Mutational Analysis of a Minibinder Directed at a Leptospira Lipase

The target was a lipase from Leptospira, represented by a sequence that may cover only one domain of the protein: MSSNSASVPKAGRILTFWNILFFLFISCAGKEEGQRGLSALLPLTGPLLRVGIIGDSLSQRSDGFGLREKLGNRFTVTDYSVSGRDVPGWTIEIGTALTGEQDLWIVELGTNDVSGYPIERFPDNYEFLLNEIRSKSNGIVMPTVLPPTIQTGYREKILLINPYLRSLGSRYPIADMETVFLQTENSIPLYPQTDPIHPNPVGYDLMGTVYADSIRTLFIH

The starting design was a helical minibinder of 63 residues: MSEEEEEEYNRKREDILLQLMLFYIFNPGKNGAIAEALVEYFKSLPPKSQARVLKRLGEELAK

Predicted structure:
């Protein structure tokens, strides 16, 4: 069994008011039963849920945000990330990641995009990539709201695209790095003095913690 | 997929490919693997899309 199917309703479905109310009621009433079917498989053997990371230098430098250790042996983590690769670059190369079957796809991209092309194109490029992943995999997609850098120019553009990335939370489970980075950065340095774009180990650990919490919330309830 | 949905899909692929081709042309630092991926992505497009990409590329390069 390679992936979860039908885990999130698609936005293009046409629903009437009464069908919406009925569907929401049935979905709530039957949610535990669907989850119970998958949960009955979880205690049988070792790793049951597979996490893939589609990312860039942030994932690659942090060895997948330390997620293997944070999630433990019920999960596998495969990091497909490539330093410097932006959303369009991933779109043409997506087949390299999708040779592996994953139950969840972390998408950690956008930092390279702010210097790669006019940033107003980012939402369309990002939506297209997410749709490519969804059309070619049964895994749940988890977009990342980006950690703001401390690099002038990058920070401003990341803060401009993060509202879009956060808005994906109405359709996807998201991991929000900006919120925790902004709450923490004045108390503990999250970037090295010599590299204002890539977090230090404390920053990467914070990212891994956000991902692990988001994943546990999604799968364990 | 309807004919209109397929056309919209292919136009988005054309846009992605064109963005990368222009970036690569104006920021030559490395060749090889990315160039091969661009060619393979171009070859995966229908002939109508291929023609549109080449036309748009020529228009951008003529600026």
């Amino acid at each position: 069994m390679s992936s979860n199917s039908a885990s999130v309703p698609k936005a293009g479905r046409i629903l009437t008011f009464w069908n919406i109310l009925f569907f929401l009621f049935i979905s709530c009433a039957g949610k535990e039963e669907g989850q119970r079917g998958l949960s009955a498989l979880l205690p049988l053997t070792g790793p049951l849920l597979r996490v893939g990371i589609i990312g860039d230098s942030l994932s690659q430098r942090s060895d997948g945000f330390g997620l293997r250790e944070k999630l433990g042996n019920r999960f596998t983590v495969t990091d497909y990330s490539v330093s410097g690769r932006d959303v369009p670059g991933w779109t043409i190369e997506i087949g390299t990641a999708l040779t592996g079957e994953q139950d969840l796809w972390i998408v950690e991209l956008g930092t390279n995009d702010v210097s790669g092309y006019p940033i107003e194109r980012f939402p369309d490029n990002y939506e297209f990539l997410l749709n490519e992943i969804r059309s070619k995999s049964n895994g749940i997609v988890m977009p990342t709201v980006l950690p703001p850098t401390i690099q002038t120019g990058y920070r401003e553009k990341i803060l401009l695209i993060n509202p879009y990335l956060r808005s994906l939370g109405s359709r996807y489970p998201i991991a929000d790095m900006e919120t925790v980075f902004l709450q923490t950065e004045n108390s503990i340095p999250l970037y090295p003095q010599t590299d204002p774009i890539h977090p230090n180990p404390v920053g990467y650990d914070l990212m891994g913690t956000v991902y692990a919490d988001s994943i546990r919330t999604l799968f364990i309830h | 997929m309807s004919e209109e949905e397929e056309e919209e899909y292919n136009r988005k692929r054309e846009d992605i490919l064109l963005q990368l081709m222009l970036f690569y042309i104006f920021n030559p630092g490395k060749n090889g693997a990315i160039a091969e991926a661009l060619v393979e992505y171009f070859k995966s497009l229908p002939p109508k899309s291929q023609a549109r990409v080449l036309k748009r590329l020529g228009e951008e390069l003529a600026k």

The target site considered here comprised the helical residues P88, G89, T91, I92, E93, R121, N125, F128 and E132, together with the loop residues V82, S83, G84, R85, D86 and Y117. All structures and binding effects described below were computed, and none should be taken as an experimental finding. The starting design could not be placed on the target with confidence. At each step, mutations were made in the best design so far, termed the template.

Step 1. The Y41R mutation, in helix 2 of the binder, was predicted to loosen its grip on the target. It replaced an aromatic side chain with a flexible, positively charged one. Neither design had a reliable pose, so no contact could explain the decline, and the mutation was discarded.

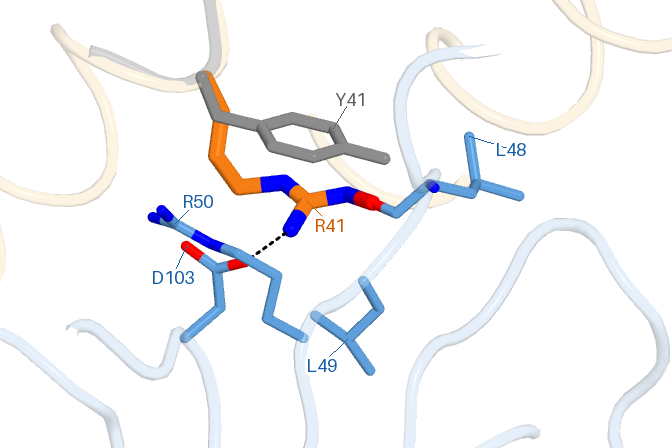
Y41R with target L48, L49, R50 and D103, the template overlaid on the variant's pose, showing the old side chain in gray, the new one in orange and target residues in blue. Dashes in these pictures mark polar contacts in a single prediction; some don't hold up in repeat predictions, and the text doesn't count them.

Step 2. What K12V in helix 1 and A37L in helix 2 together did to predicted binding was weaken it. Both made the binder more hydrophobic, but its placement remained uncertain, and their effects could not be separated. The starting design remained the template.

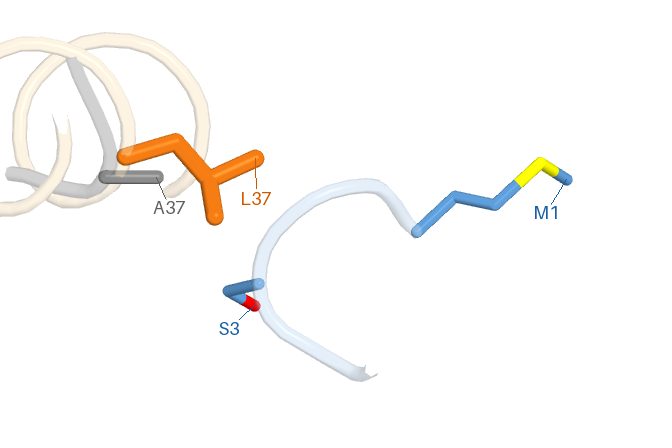
A37L with target M1 and S3, the template overlaid on the variant's pose.

Step 3. After G32S, in the loop between helices 1 and 2, modelled binding was greatly improved. The binder now had a defined pose, although its S32 made no consistent contact with the target. Serine restricts the backbone more than glycine does and may have steadied the loop, but the contacts alone did not explain the gain. G32S was carried forward.

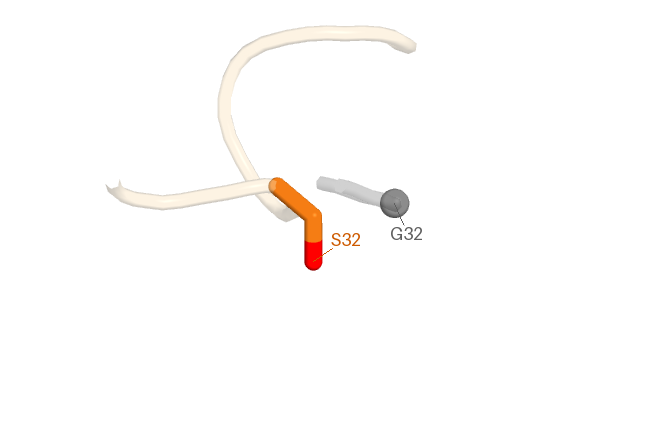
G32S, with the template overlaid on the variant's pose and no target residue near enough to be drawn.

Step 4. Carrying L20G in helix 1, the binder was predicted to interact more strongly with the target than the template did. The leucine had rested against target P88, G89 and I92, whereas glycine only grazed I92. Binder I16 gained contact with target I92, while binder Q19, F23 and I34 lost their packing against target R121, G116 and I92, respectively. Removing the bulky side chain may have let the helix settle differently, bringing I16 onto this hydrophobic surface. L20G joined the template.

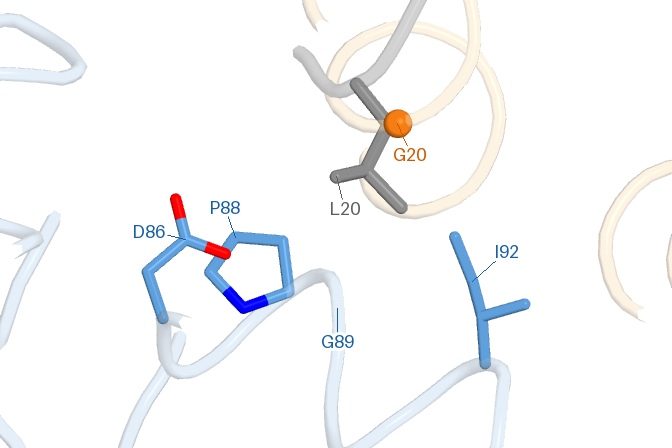
L20G with target D86, P88, G89 and I92.

Step 5. When the binder carried Y9W and I16V, both in helix 1, its expected affinity fell sharply. Binder Y9 had lain against target F128 and E132 and hydrogen-bonded to the latter, while binder I16 had nestled among target P88, T91, I92 and F128. The variant could no longer be placed reliably. Tryptophan lacks the tyrosine hydroxyl and valine fills less space than isoleucine, so either mutation could have been responsible. Neither was kept.

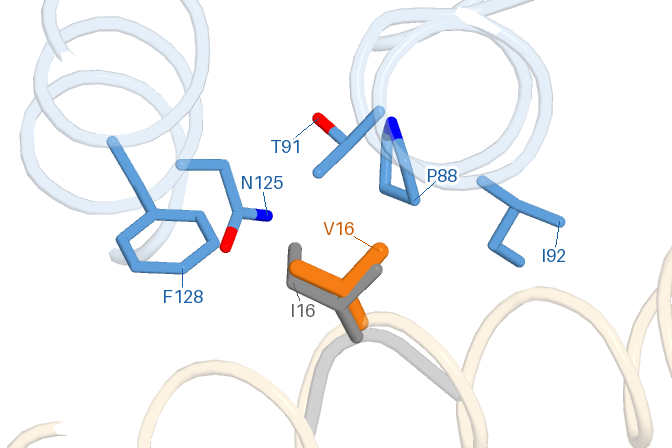
I16V with target P88, T91, I92, N125 and F128, the variant overlaid on the template's pose.

Step 6. The computed effect of the loop mutation K30Q on binding, judged against the template, was a reduction. The mutation removed a positive charge, but neither lysine nor glutamine engaged the target consistently, so the contacts offered no explanation. K30 was retained.

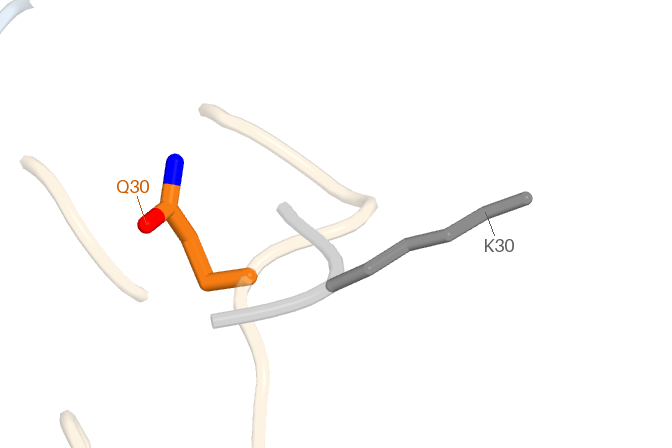
K30Q, with no target residue near enough to be drawn.

Step 7. With K12L and I16A in helix 1, the binder's predicted grip loosened greatly. In the template, K12 had contacted target F128, and I16 had covered target P88, T91, I92 and F128. The variant adopted a different pose, in which its L12 met target L182 and its A16 only brushed target L159, E178 and L182. Alanine may have been too small to hold the original patch, although the lysine was lost at the same time. The template was unchanged.

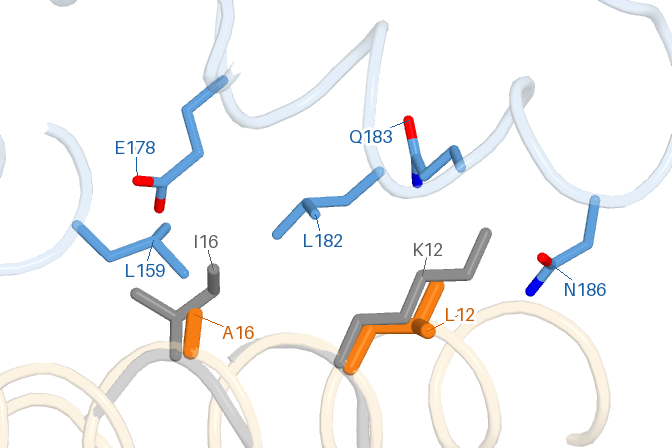
K12L and I16A with target L159, E178, L182, Q183 and N186, the template overlaid on the variant's pose.

Step 8. What Y9R in helix 1 and Q50R in helix 3 did to modelled binding was weaken it severely. Binder Q50 had made no lasting contact, whereas binder Y9 had packed against target F128 and E132 and hydrogen-bonded to E132. Arginine could in principle pair with that glutamate, yet no dependable pose emerged. Loss of the tyrosine was the likelier cause, though it was not isolated. Both mutations were dropped.

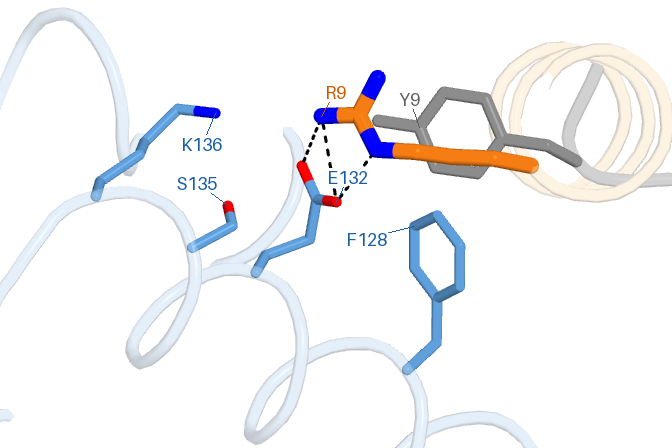
Y9R with target F128, E132, S135 and K136.

Step 9. After F23H in helix 1 and I34S in the loop, predicted binding was much improved. Binder F23 had lacked a stable contact, and H23 only skimmed target D86. Binder I34 had leaned on target E93, whereas S34 hydrogen-bonded to it through both backbone and side chain, a hydroxyl plausibly suiting the carboxylate better than a hydrocarbon did. Nearby, binder S32 gained a hydrogen bond from its backbone to target R85 and another bond to target D86, and binder A33 settled against target I92. These changes pointed to a better-seated loop, but the credit could not be divided between the mutations. Both entered the template.

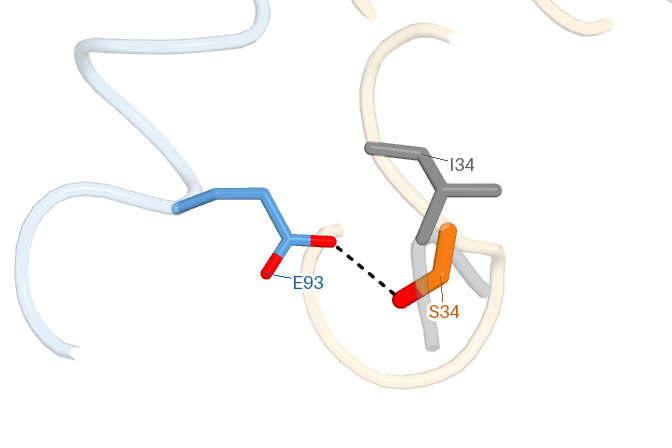
I34S with target E93.

Step 10. Carrying S32R in the loop, the binder formed a far weaker predicted interaction than the template. The arginine kept the backbone hydrogen bond to target R85, added a bond to the backbone of target G84, and replaced the serine's hydrogen bond to target D86 with packing and a salt bridge. These apparently favorable contacts did not explain the loss. Confining and desolvating a long, charged side chain may have cost more than they returned. S32 was kept.

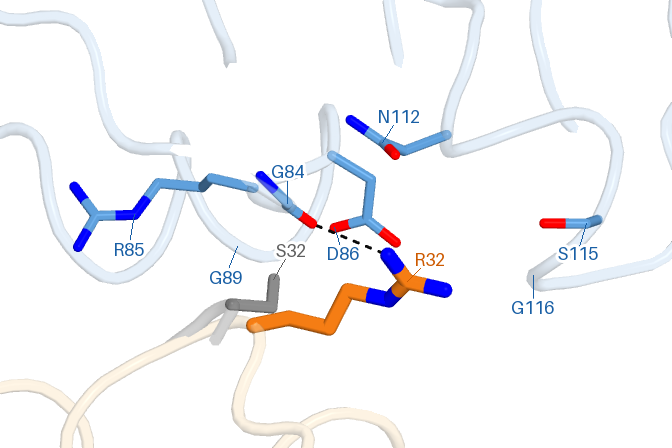
S32R with target residues including G84, R85, D86 and G89.

Step 11. With Q19P in helix 1 and Y41W in helix 2, the binder's expected affinity dropped steeply. Binder Q19 had contacted target P88 and hydrogen-bonded to target N125, and binder Y41 had rested on target I92. The variant's placement was uncertain. Proline cannot supply that hydrogen bond and tends to disrupt helices, although the bulkier tryptophan may also have contributed. Neither mutation was adopted.

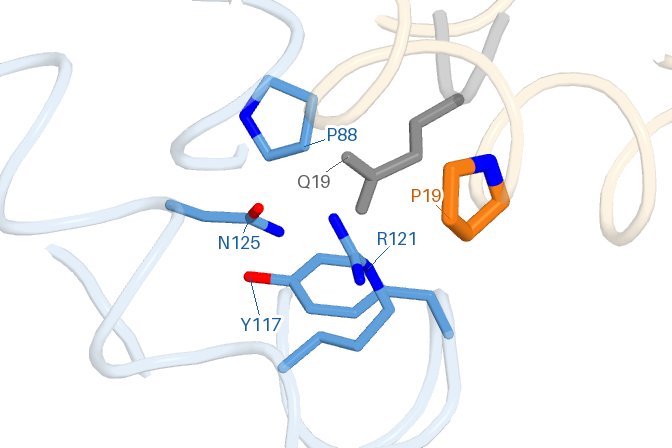
Q19P with target P88, Y117, R121 and N125.

Step 12. Judged against the template, the computed effect of the loop mutation A33R was a large reduction in binding. Alanine had sat against target I92, whereas arginine lay on target G89 and formed a salt bridge with target D86. Binder S32 meanwhile lost its hydrogen bond to D86, suggesting that the new charge pair came at the expense of a better arrangement. A33 was retained.

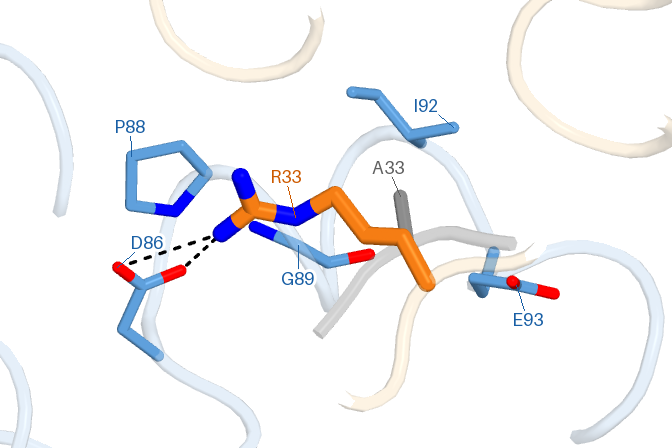
A33R with target D86, P88, G89, I92 and E93.

Step 13. The predicted grip of the variant combining S32R in the loop with Y41V in helix 2 loosened markedly. Binder R32 again engaged target G84 and R85 and traded the serine's hydrogen bond to target D86 for a salt bridge. Binder V41 still reached target I92, as the tyrosine had, but binder Q19 lost its packing against target P88. Since S32R alone had caused a large decline, the effect of Y41V remained unresolved. The template stayed as it was.

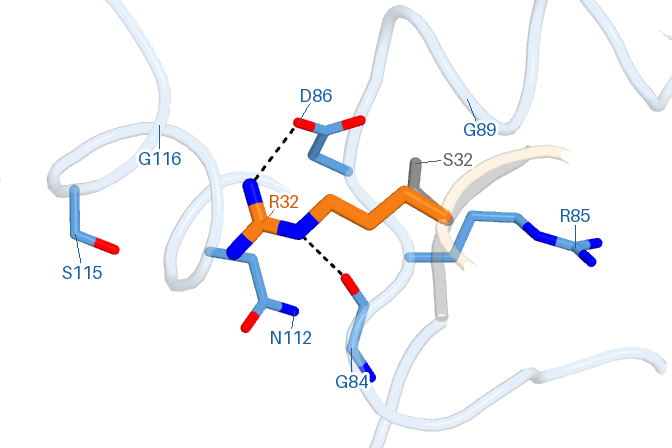
S32R in the double variant, with target residues including G84, R85, D86 and G89.

Step 14. What K12Y in helix 1 did to modelled binding was weaken it greatly. The lysine had lain against target F128, and although tyrosine might have offered aromatic packing there, the variant had no trustworthy pose. A slender, flexible side chain or its positive charge may suit this position, consistent with the declines of the double variants containing K12V and K12L. The mutation was discarded.

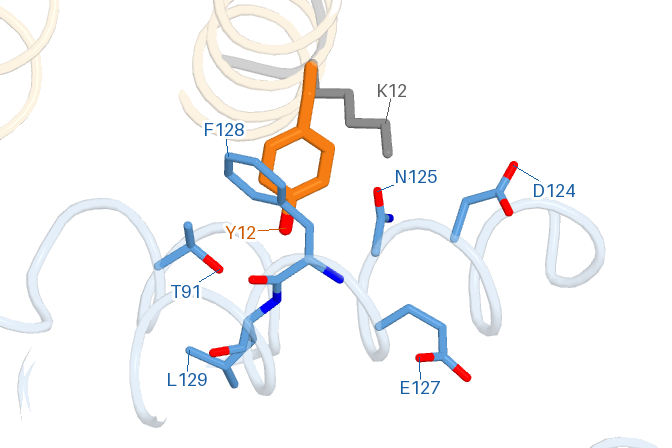
K12Y with target residues including T91, N125 and F128, the variant overlaid on the template's pose.

Step 15. After A33L in the loop, predicted binding was strongly reduced. Leucine extended the alanine's contact with target I92 to target G89 and E93. Binder K12 gained a hydrogen bond to target N125, and binder S32 gained packing against target R85. However, binder I16 lost contact with N125, and S32 lost its hydrogen bond to target D86. That bond had also disappeared with A33R, suggesting that a large side chain here, charged or not, unseated the loop. A33L was not kept.

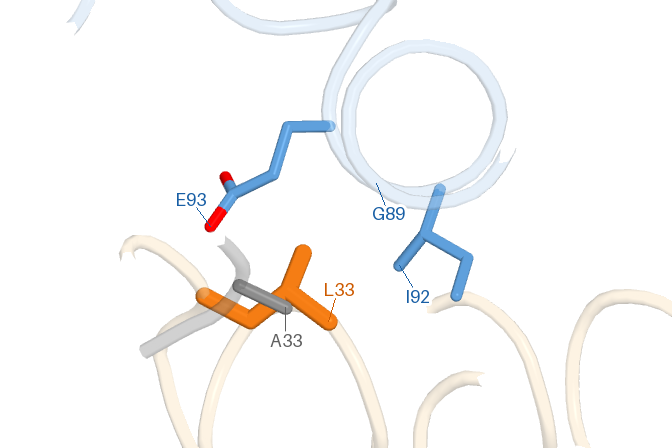
A33L with target G89, I92 and E93.

The best design overall was that of step 9, which carried L20G, F23H, G32S and I34S. It was predicted to bind far better than the starting design, and its interface was modelled with confidence. Its sequence was: MSEEEEEEYNRKREDILLQGMLHYIFNPGKNSASAEALVEYFKSLPPKSQARVLKRLGEELAK

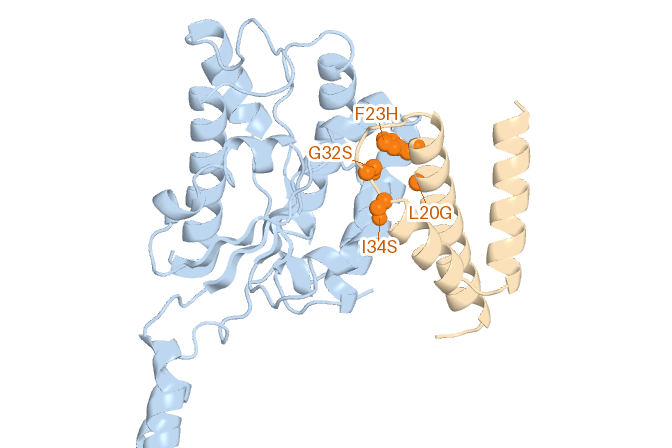
The final complex, with the target in pale blue, the binder in pale orange and the side chains that differ from the starting design as orange spheres.

Taken together, the predictions favored a binder that laid helix 1 across the hydrophobic surface formed by target P88, I92 and F128. Binder I16 supplied a branched hydrophobic side chain at its center, while binder Y9, K12 and R13 packed around target F128. At the margins, the hydroxyl-bearing ring of binder Y9 and the amide of binder Q19 provided hydrogen bonds to target E132 and N125, respectively. Glycine was preferred to leucine at binder position 20. From helix 2, the hydrophobic L38 and aromatic Y41 covered target I92, and the small A37 met target E93. Evidence for the preferences at binder positions 9, 16 and 19 came only from paired mutations, and R13 and L38 were never varied.

Against target R85, D86 and E93, the predictions favored a binder loop of small residues with an accessible backbone: N31 bonding backbone to backbone with R85, serines at 32 and 34 hydrogen-bonding to the two carboxylates, and alanine at 33 resting on target I92. They disfavored arginine at binder position 32, arginine or leucine at 33 and tyrosine at 12, as well as the combinations that replaced Y9, shortened I16 or put proline in helix 1. In the loop especially, compact side chains fared better in the predictions than larger ones offering extra packing or a salt bridge.